A minibinder against a bacterial DUF3052 domain-containing protein

The target was a bacterial DUF3052 domain-containing protein: MAGYSGTPLPKKLGIKPGIVVALVNAPDAFERILDPLPDGVLIKEGLRGKTDLVILFASRMADIYEQFPRTERSLNDGGKLWIAWPKQASGVKTDVTQPAVREFGLAAGWVDFKVCAIDTTWSGLAFARRNAKANRAAR

The binder started from this sequence: SKRETIKELRKVIKRLKKVKTMKGFLAAMKELRKVIGQPVFITPRMIRDFKATGPNEKEAKANAKYVRHMKRKVIGILEEEIAAQ

Structure prediction before any mutation:
Amino acid sequence: MAGYSGTPLPKKLGIKPGIVVALVNAPDAFERILDPLPDGVLIKEGLRGKTDLVILFASRMADIYEQFPRTERSLNDGGKLWIAWPKQASGVKTDVTQPAVREFGLAAGWVDFKVCAIDTTWSGLAFARRNAKANRAAR
Amino acid sequence: SKRETIKELRKVIKRLKKVKTMKGFLAAMKELRKVIGQPVFITPRMIRDFKATGPNEKEAKANAKYVRHMKRKVIGILEEEIAAQ
Repeated sequence: MAGYSGTPLPKKLGIKPGIVVALVNAPDAFERILDPLPDGVLIKEGLRGKTDLVILFASRMADIYEQFPRTERSLNDGGKLWIAWPKQASGVKTDVTQPAVREFGLAAGWVDFKVCAIDTTWSGLAFARRNAKANRAAR
Repeated sequence: SKRETIKELRKVIKRLKKVKTMKGFLAAMKELRKVIGQPVFITPRMIRDFKATGPNEKEAKANAKYVRHMKRKVIGILEEEIAAQ
């Protein structure tokens, strides 16, 4: 049984027991690579209702601009936002880069805290809201 | 001074309430930058991307939704900042 090592993907993404996770524009069957999930996690497609974590998949910057308003409104206070984009080696056509995602998030009032290779196709950058005290200090 | 900054922030809020377009939003953010001395809410990449949006109705609608969301957010932030005085 040698060879089992590394952090499970749900843990890498910060998926904790009991949270609501929304997948936006996810590739088909993405939920399968999250198995096994921590107890009580609800995975949903789309942004109806409140969420604790969103994974927003985008192959174009326009996808981020389109989905961000609903994404931000869906996230509870303290919620986390992953923005995922295709790796260059994936062969998926994209204008999304890590610097562009980071600059977008910072401008929108979110602060990046983690980079993750989600799978062989997708990279991700995780964000948390900049709190009101930190926002005033940064201005 | 704090009084001058509050007065200028209120002017930006009045302008933002009238914003309906990306062009108007970008102008309001330029004025906000003059008041607070740093770029906020808009990046050079976003400006380039939004200006490159042609007559594609789908992308134009998405940009308009983004503008509506962000102007409301910015107004709220500025009102909270003024009220904290």

Every structure here was predicted, and every verdict on binding was computed from those structures rather than measured.

1. With p.Thr53Ser/p.Gly54Asn/p.Asn63Leu/p.Ile77Glu, predicted binding was improved, and this mutant became the running best. In binder helix 4, Leu63 rested against target Tyr65, while Ser53 in helix 3 met target Asp95 and made a backbone hydrogen bond with target Arg60. Neither position had held a steady contact before. Binder Asn54 only grazed that arginine, and Glu77 stayed clear of the target. Covering an aromatic ring with leucine plausibly helped, though no swap was tested alone.

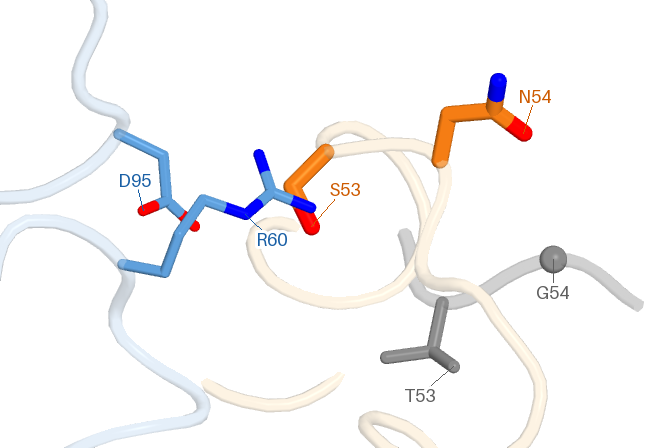
Swaps p.Thr53Ser/p.Gly54Asn, with the old binder laid onto the new pose, old side chains gray, new ones orange, and target Arg60 and Asp95 blue. In every panel, a dashed line is a polar contact in that particular model; the description keeps to bonds found in a majority of the models.

2. Predicted binding was essentially unchanged by p.Val40Leu/p.Ser53Thr, so neither swap was kept. Binder Leu40, in a loop, brushed target Ala107 as valine had, and Thr53 preserved serine's contacts with target Arg60 and Asp95. Either small hydroxyl side chain seemed acceptable there.

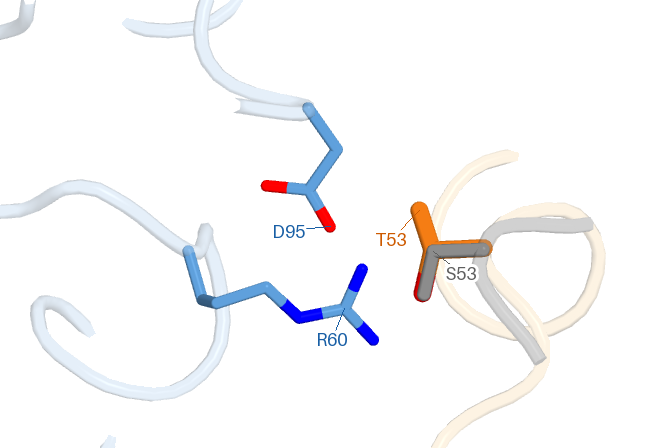
Swap p.Ser53Thr beside target Arg60 and Asp95.

3. The mutant p.Ser53Trp/p.Glu59Leu was predicted to bind far more weakly. Binder Trp53 lost both of serine's contacts. In helix 4, Leu59 lay against target Ala62 and Tyr65 but could not replace glutamate's salt bridge to target Arg60. The binder shifted, perhaps because both links to that arginine were gone.

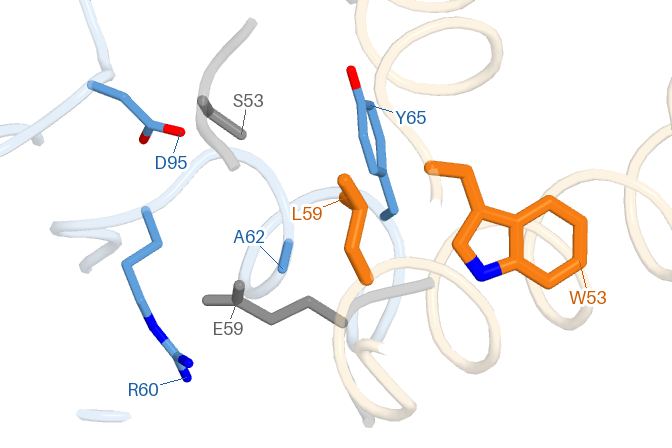
Swaps p.Ser53Trp/p.Glu59Leu with target Arg60, Ala62, Tyr65 and Asp95.

4. Predicted affinity decreased with p.Phe50Leu/p.Tyr66Val. In binder helix 3, Phe50 had covered target Ala62 and Tyr65, and leucine held neither. In helix 4, Val66 retained target Tyr65 and Phe104 but lost Phe68. The smaller side chains probably left this aromatic patch less well covered.

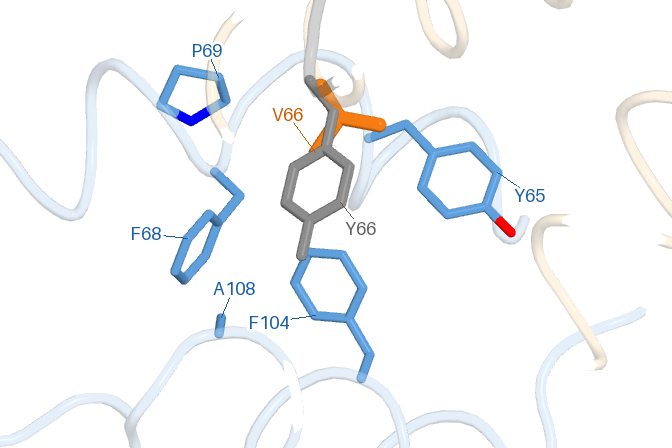
Swap p.Tyr66Val facing target Tyr65, Phe68 and Phe104.

5. By the model, p.Val40Phe/p.Glu59Asp/p.His69Ile/p.Lys73Tyr was much less likely to bind. It could not be placed reliably, leaving its contacts unknown. In the running best, His69 and Lys73 of helix 4 held target Glu72 through a hydrogen bond and a salt bridge, respectively. Replacing both partners of that acid was one possible cause.

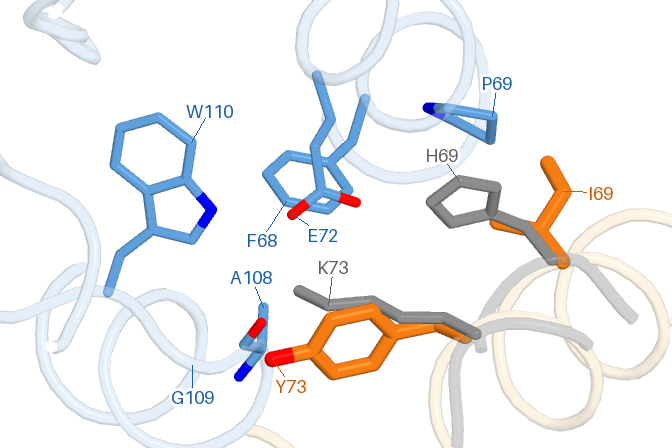
Swaps p.His69Ile/p.Lys73Tyr, laid onto the earlier pose, near target Phe68, Pro69, Glu72 and Ala108.

6. For p.Met46Asn/p.Met70Trp, predicted binding was sharply reduced. Binder Met46, in helix 3, had nestled among target Tyr65, Glu103, Phe104 and Ala107, a surface that the shorter, polar asparagine only skimmed. Binder Trp70 kept methionine's contact with target Ala108, so suspicion fell on position 46, although tryptophan's bulk may also have mattered.

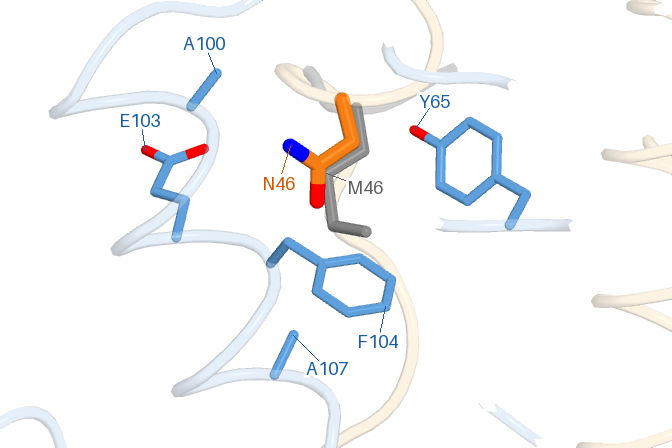
Swap p.Met46Asn among target Tyr65, Glu103, Phe104 and Ala107.

7. The pair p.Asn54Leu/p.Glu59Asp lowered predicted affinity. Binder Leu54, in a loop, gave up a faint touch on target Arg60, while Asp59 kept the salt bridge to it. Elsewhere, binder Met46 lost target Tyr65 and Glu103. The contacts at the swapped positions did little to explain the decline.

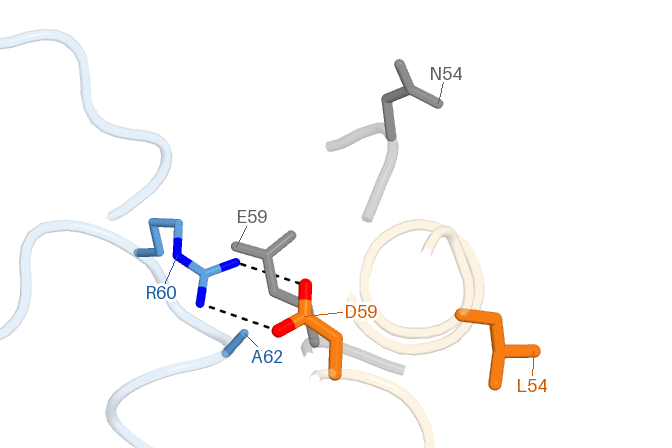
Swaps p.Asn54Leu/p.Glu59Asp near target Arg60 and Ala62.

8. Much weaker binding was predicted for p.Glu59Trp/p.His69Tyr. Binder Trp59 lost glutamate's hold on target Arg60 and Ala62, and the pose moved. Binder Tyr69, like histidine, lay against target Phe68 and Pro69 and hydrogen-bonded to Glu72, making position 59 the likelier cause.

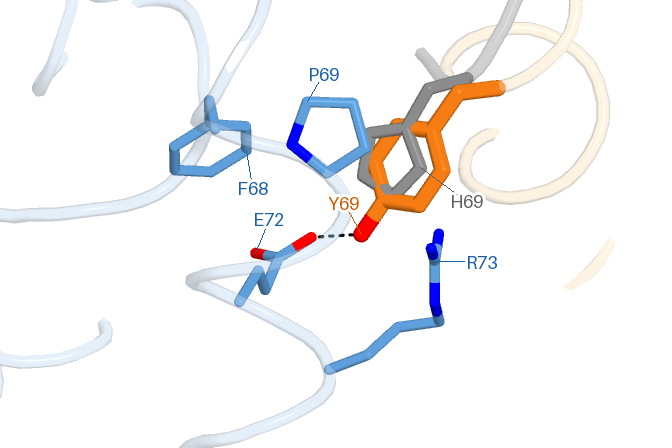
Swap p.His69Tyr with target Phe68, Pro69, Glu72 and Arg73.

9. The mutant p.Phe41Met/p.Glu59Gln/p.Glu81Asp/p.Ala84Ile was less likely to bind, by the model. The binder's neutral Gln59 still met target Ala62 but formed no salt bridge with Arg60, and binder Ser53 lost its contacts too. Binder Met41 only grazed target Ala108, where phenylalanine had rested. Near the binder's end, Asp81 lost a faint touch on target Arg136, and Ile84 reached target Arg139, evidently without offsetting the losses.

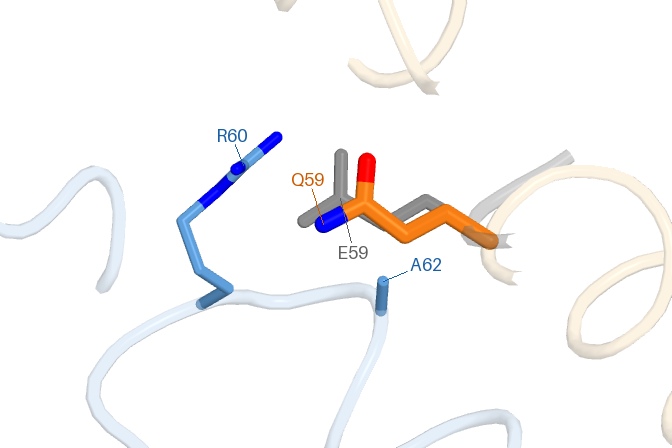
Swap p.Glu59Gln beside target Arg60 and Ala62.

10. Predicted affinity fell steeply with p.Thr43Arg/p.His69Ser, and no trustworthy pose emerged. Thr43, in a binder loop, had hydrogen-bonded to target Glu103, and binder His69 had spanned target Phe68, Pro69 and Glu72. Arginine may have been too long for the first role, or serine too small for the second.

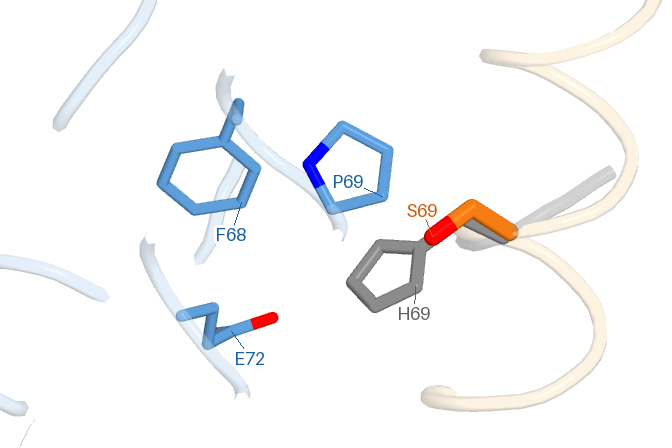
Swap p.His69Ser, laid onto the earlier pose, near target Phe68, Pro69 and Glu72.

11. The swaps p.Tyr66Phe/p.Lys73Ile made binding far less likely in the model, and the binder's placement was uncertain. Binder Phe66 kept the ring but lacked the hydroxyl. Binder Ile73 could supply neither lysine's salt bridge to target Glu72 nor its hydrogen bond to the backbone of target Ala108. Losing lysine seemed the larger chemical change, but its effect was not isolated.

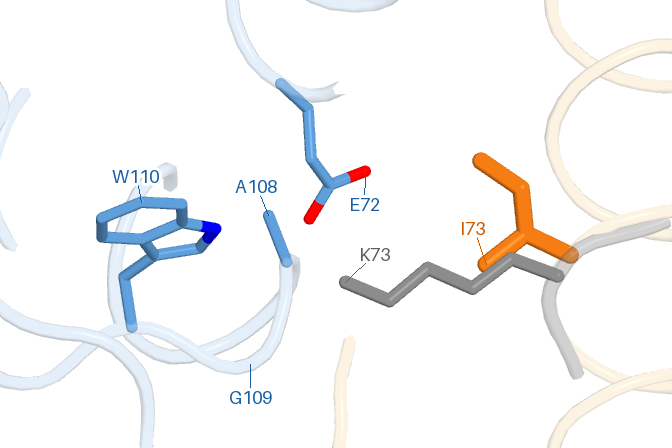
Swap p.Lys73Ile, laid onto the earlier pose, near target Glu72 and Ala108.

12. Predicted binding was greatly reduced by p.Arg45Glu/p.Met46Glu/p.Ser53Arg/p.His69Tyr. In binder helix 3, Glu45 lost contact with target Glu103, while Glu46 touched only that residue, setting acid against acid. Binder Arg53 lost serine's links to target Arg60 and Asp95, and the pose shifted. Binder Tyr69 kept its hydrogen bond to target Glu72, which suggested that the trouble lay in helix 3.

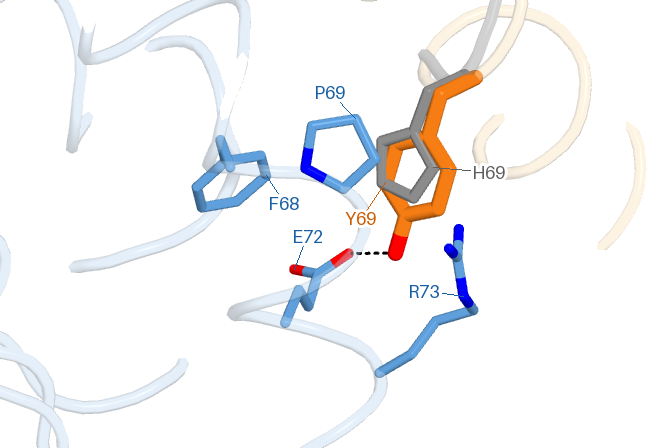
Swap p.His69Tyr facing target Phe68, Pro69, Glu72 and Arg73.

13. With p.Tyr66Asn/p.Lys73Trp, the design was predicted to bind much more weakly. There was no dependable pose to interpret. Chemically, the binder had given up both the ring facing the target's aromatic patch and the positive charge facing target Glu72, and either could have mattered.

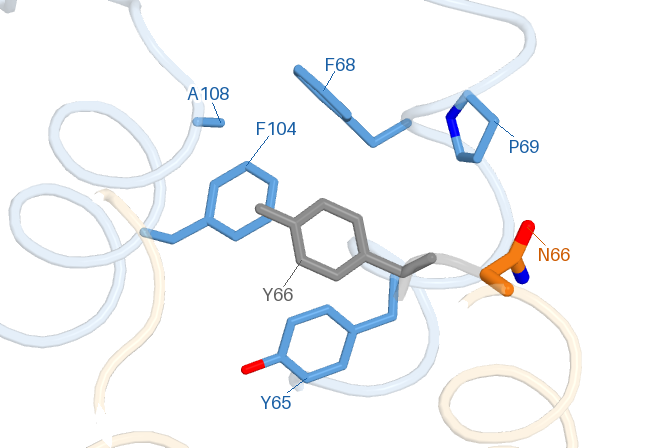
Swap p.Tyr66Asn, laid onto the earlier pose, near target Tyr65, Phe68 and Phe104.

14. Predicted affinity decreased for p.Val40Pro/p.Arg45Glu/p.Met46Glu/p.His69Tyr. Binder Pro40 and Glu45 made no lasting contact, Glu46 sat near the like charge of target Glu103, and binder Tyr69 again bonded to target Glu72. The loss was milder than in mutant 12, which shared three swaps, perhaps because binder Ser53 remained, though position 40 also differed.

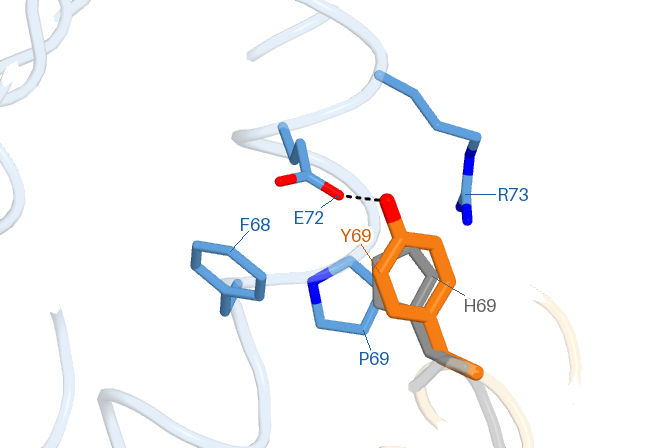
Swap p.His69Tyr beside target Phe68, Pro69, Glu72 and Arg73.

15. The pair p.Met46Ile/p.His69Glu cut predicted affinity severely. The binder's branched Ile46 kept target Tyr65 and Glu103 but missed Phe104 and Ala107, suggesting that reach mattered as well as hydrophobicity. Binder Glu69 gained a salt bridge to target Arg73 but lost target Phe68 and the hydrogen bond to Glu72.

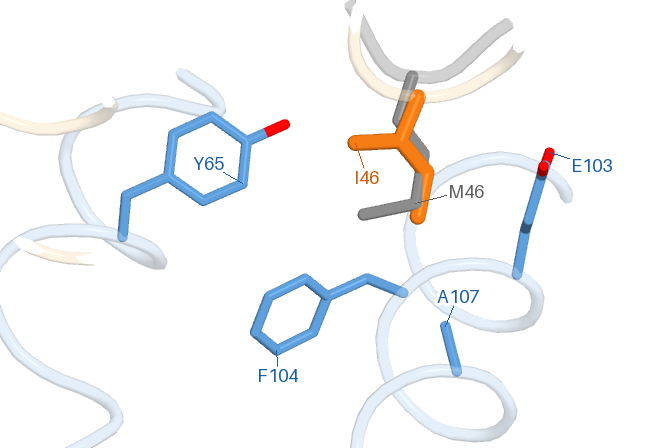
Swap p.Met46Ile among target Tyr65, Glu103, Phe104 and Ala107.

16. The model found p.Asn54Gln/p.Tyr66Val far less likely to bind. Binder Gln54 no longer brushed target Arg60, binder Val66 traded target Phe68 for Pro69, and the pose changed. As in mutant 4, valine appeared too short to span the aromatic patch.

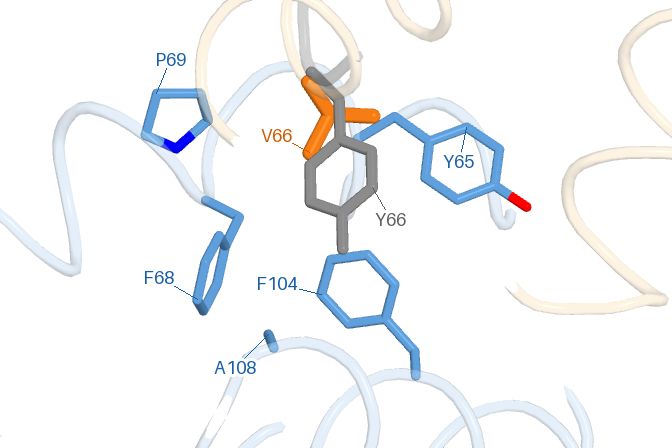
Swap p.Tyr66Val with target Tyr65, Phe68, Pro69 and Phe104.

17. For p.Pro39Gln/p.Tyr66Leu, predicted binding was heavily reduced. Gln39, in a binder loop, lost proline's contact with target Arg130. Binder Leu66, like valine, touched target Tyr65, Pro69 and Phe104 but missed Phe68, and binder Ser53 came loose as well. A larger aliphatic side chain apparently did not replace the ring either.

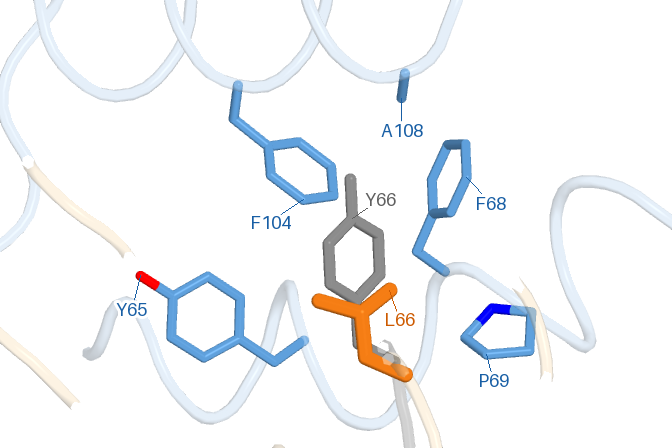
Swap p.Tyr66Leu facing target Tyr65, Phe68, Pro69 and Phe104.

18. The mutant p.Arg45Lys/p.His69Tyr was predicted to bind more tightly and became the running best. Binder Lys45 formed a salt bridge with target Glu103, where arginine had merely rested. Binder Tyr69 preserved histidine's contacts and extended to target Arg73. Either swap could have helped, and tyrosine's presence here suggested that mutants 8, 12 and 14 had suffered from their other swaps.

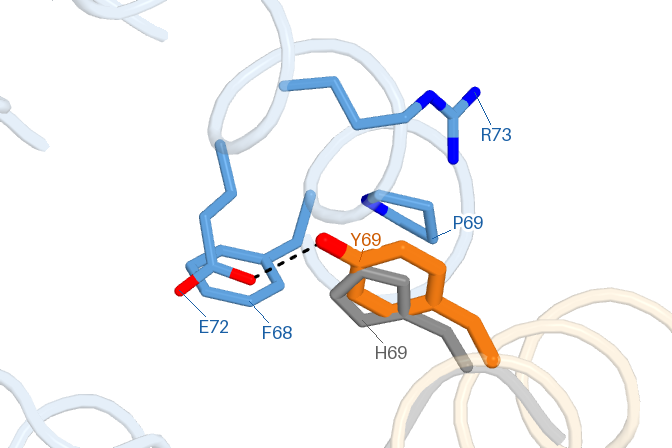
Swap p.His69Tyr near target Phe68, Pro69, Glu72 and Arg73.

19. With p.Val40Lys/p.Lys71Leu, predicted affinity increased greatly, and both swaps were kept. Where valine had brushed target Ala107, binder Lys40 made a backbone-to-backbone hydrogen bond with target Arg139, which did not involve its charge. Position 71, in binder helix 4, had no steady target contact before or after. Elsewhere, binder Phe50 settled against target Met61, and binder Lys65 against target Glu66. These modest changes only partly explained so large a gain.

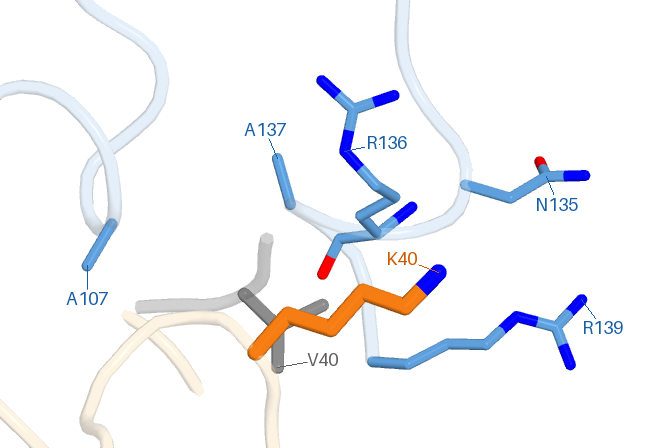
Swap p.Val40Lys with target Ala107, Arg136 and Arg139.

The best design overall carried the swaps of mutants 1, 18 and 19, and was predicted to bind far more tightly than the starting binder: SKRETIKELRKVIKRLKKVKTMKGFLAAMKELRKVIGQPKFITPKMIRDFKASNPNEKEAKALAKYVRYMLRKVIGELEEEIAAQ

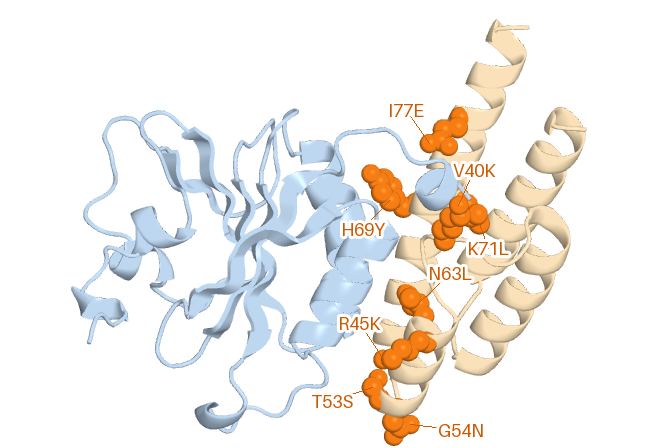
The whole final complex, with the target pale blue, the binder pale orange, and side chains that differ from the start as orange spheres.

The predictions favored a binder that covered the target's aromatic patch of Tyr65, Phe68 and Phe104. On the binder, that meant tyrosine at 66 and a long, flexible methionine at 46, supported by hydrophobic Phe50 and Leu63. Binder position 69 suited a ring that could also hydrogen-bond to target Glu72, either histidine or, in the best design, tyrosine.

Around that core, they favored matched charges: binder Glu59 for target Arg60, binder Lys45 for target Glu103, binder Lys65 for target Glu66, and binder Lys73 for target Glu72. Small hydroxyl side chains fitted binder positions 43 and 53, and Lys40 and Leu71 were favored as a pair.

Because swaps always came in groups, the warnings were inferences too. The predictions argued against giving up the binder's rings at 66 and 69, placing a short, branched or acidic residue at 46, adding bulk at 53, or removing the charges at 59 and 73.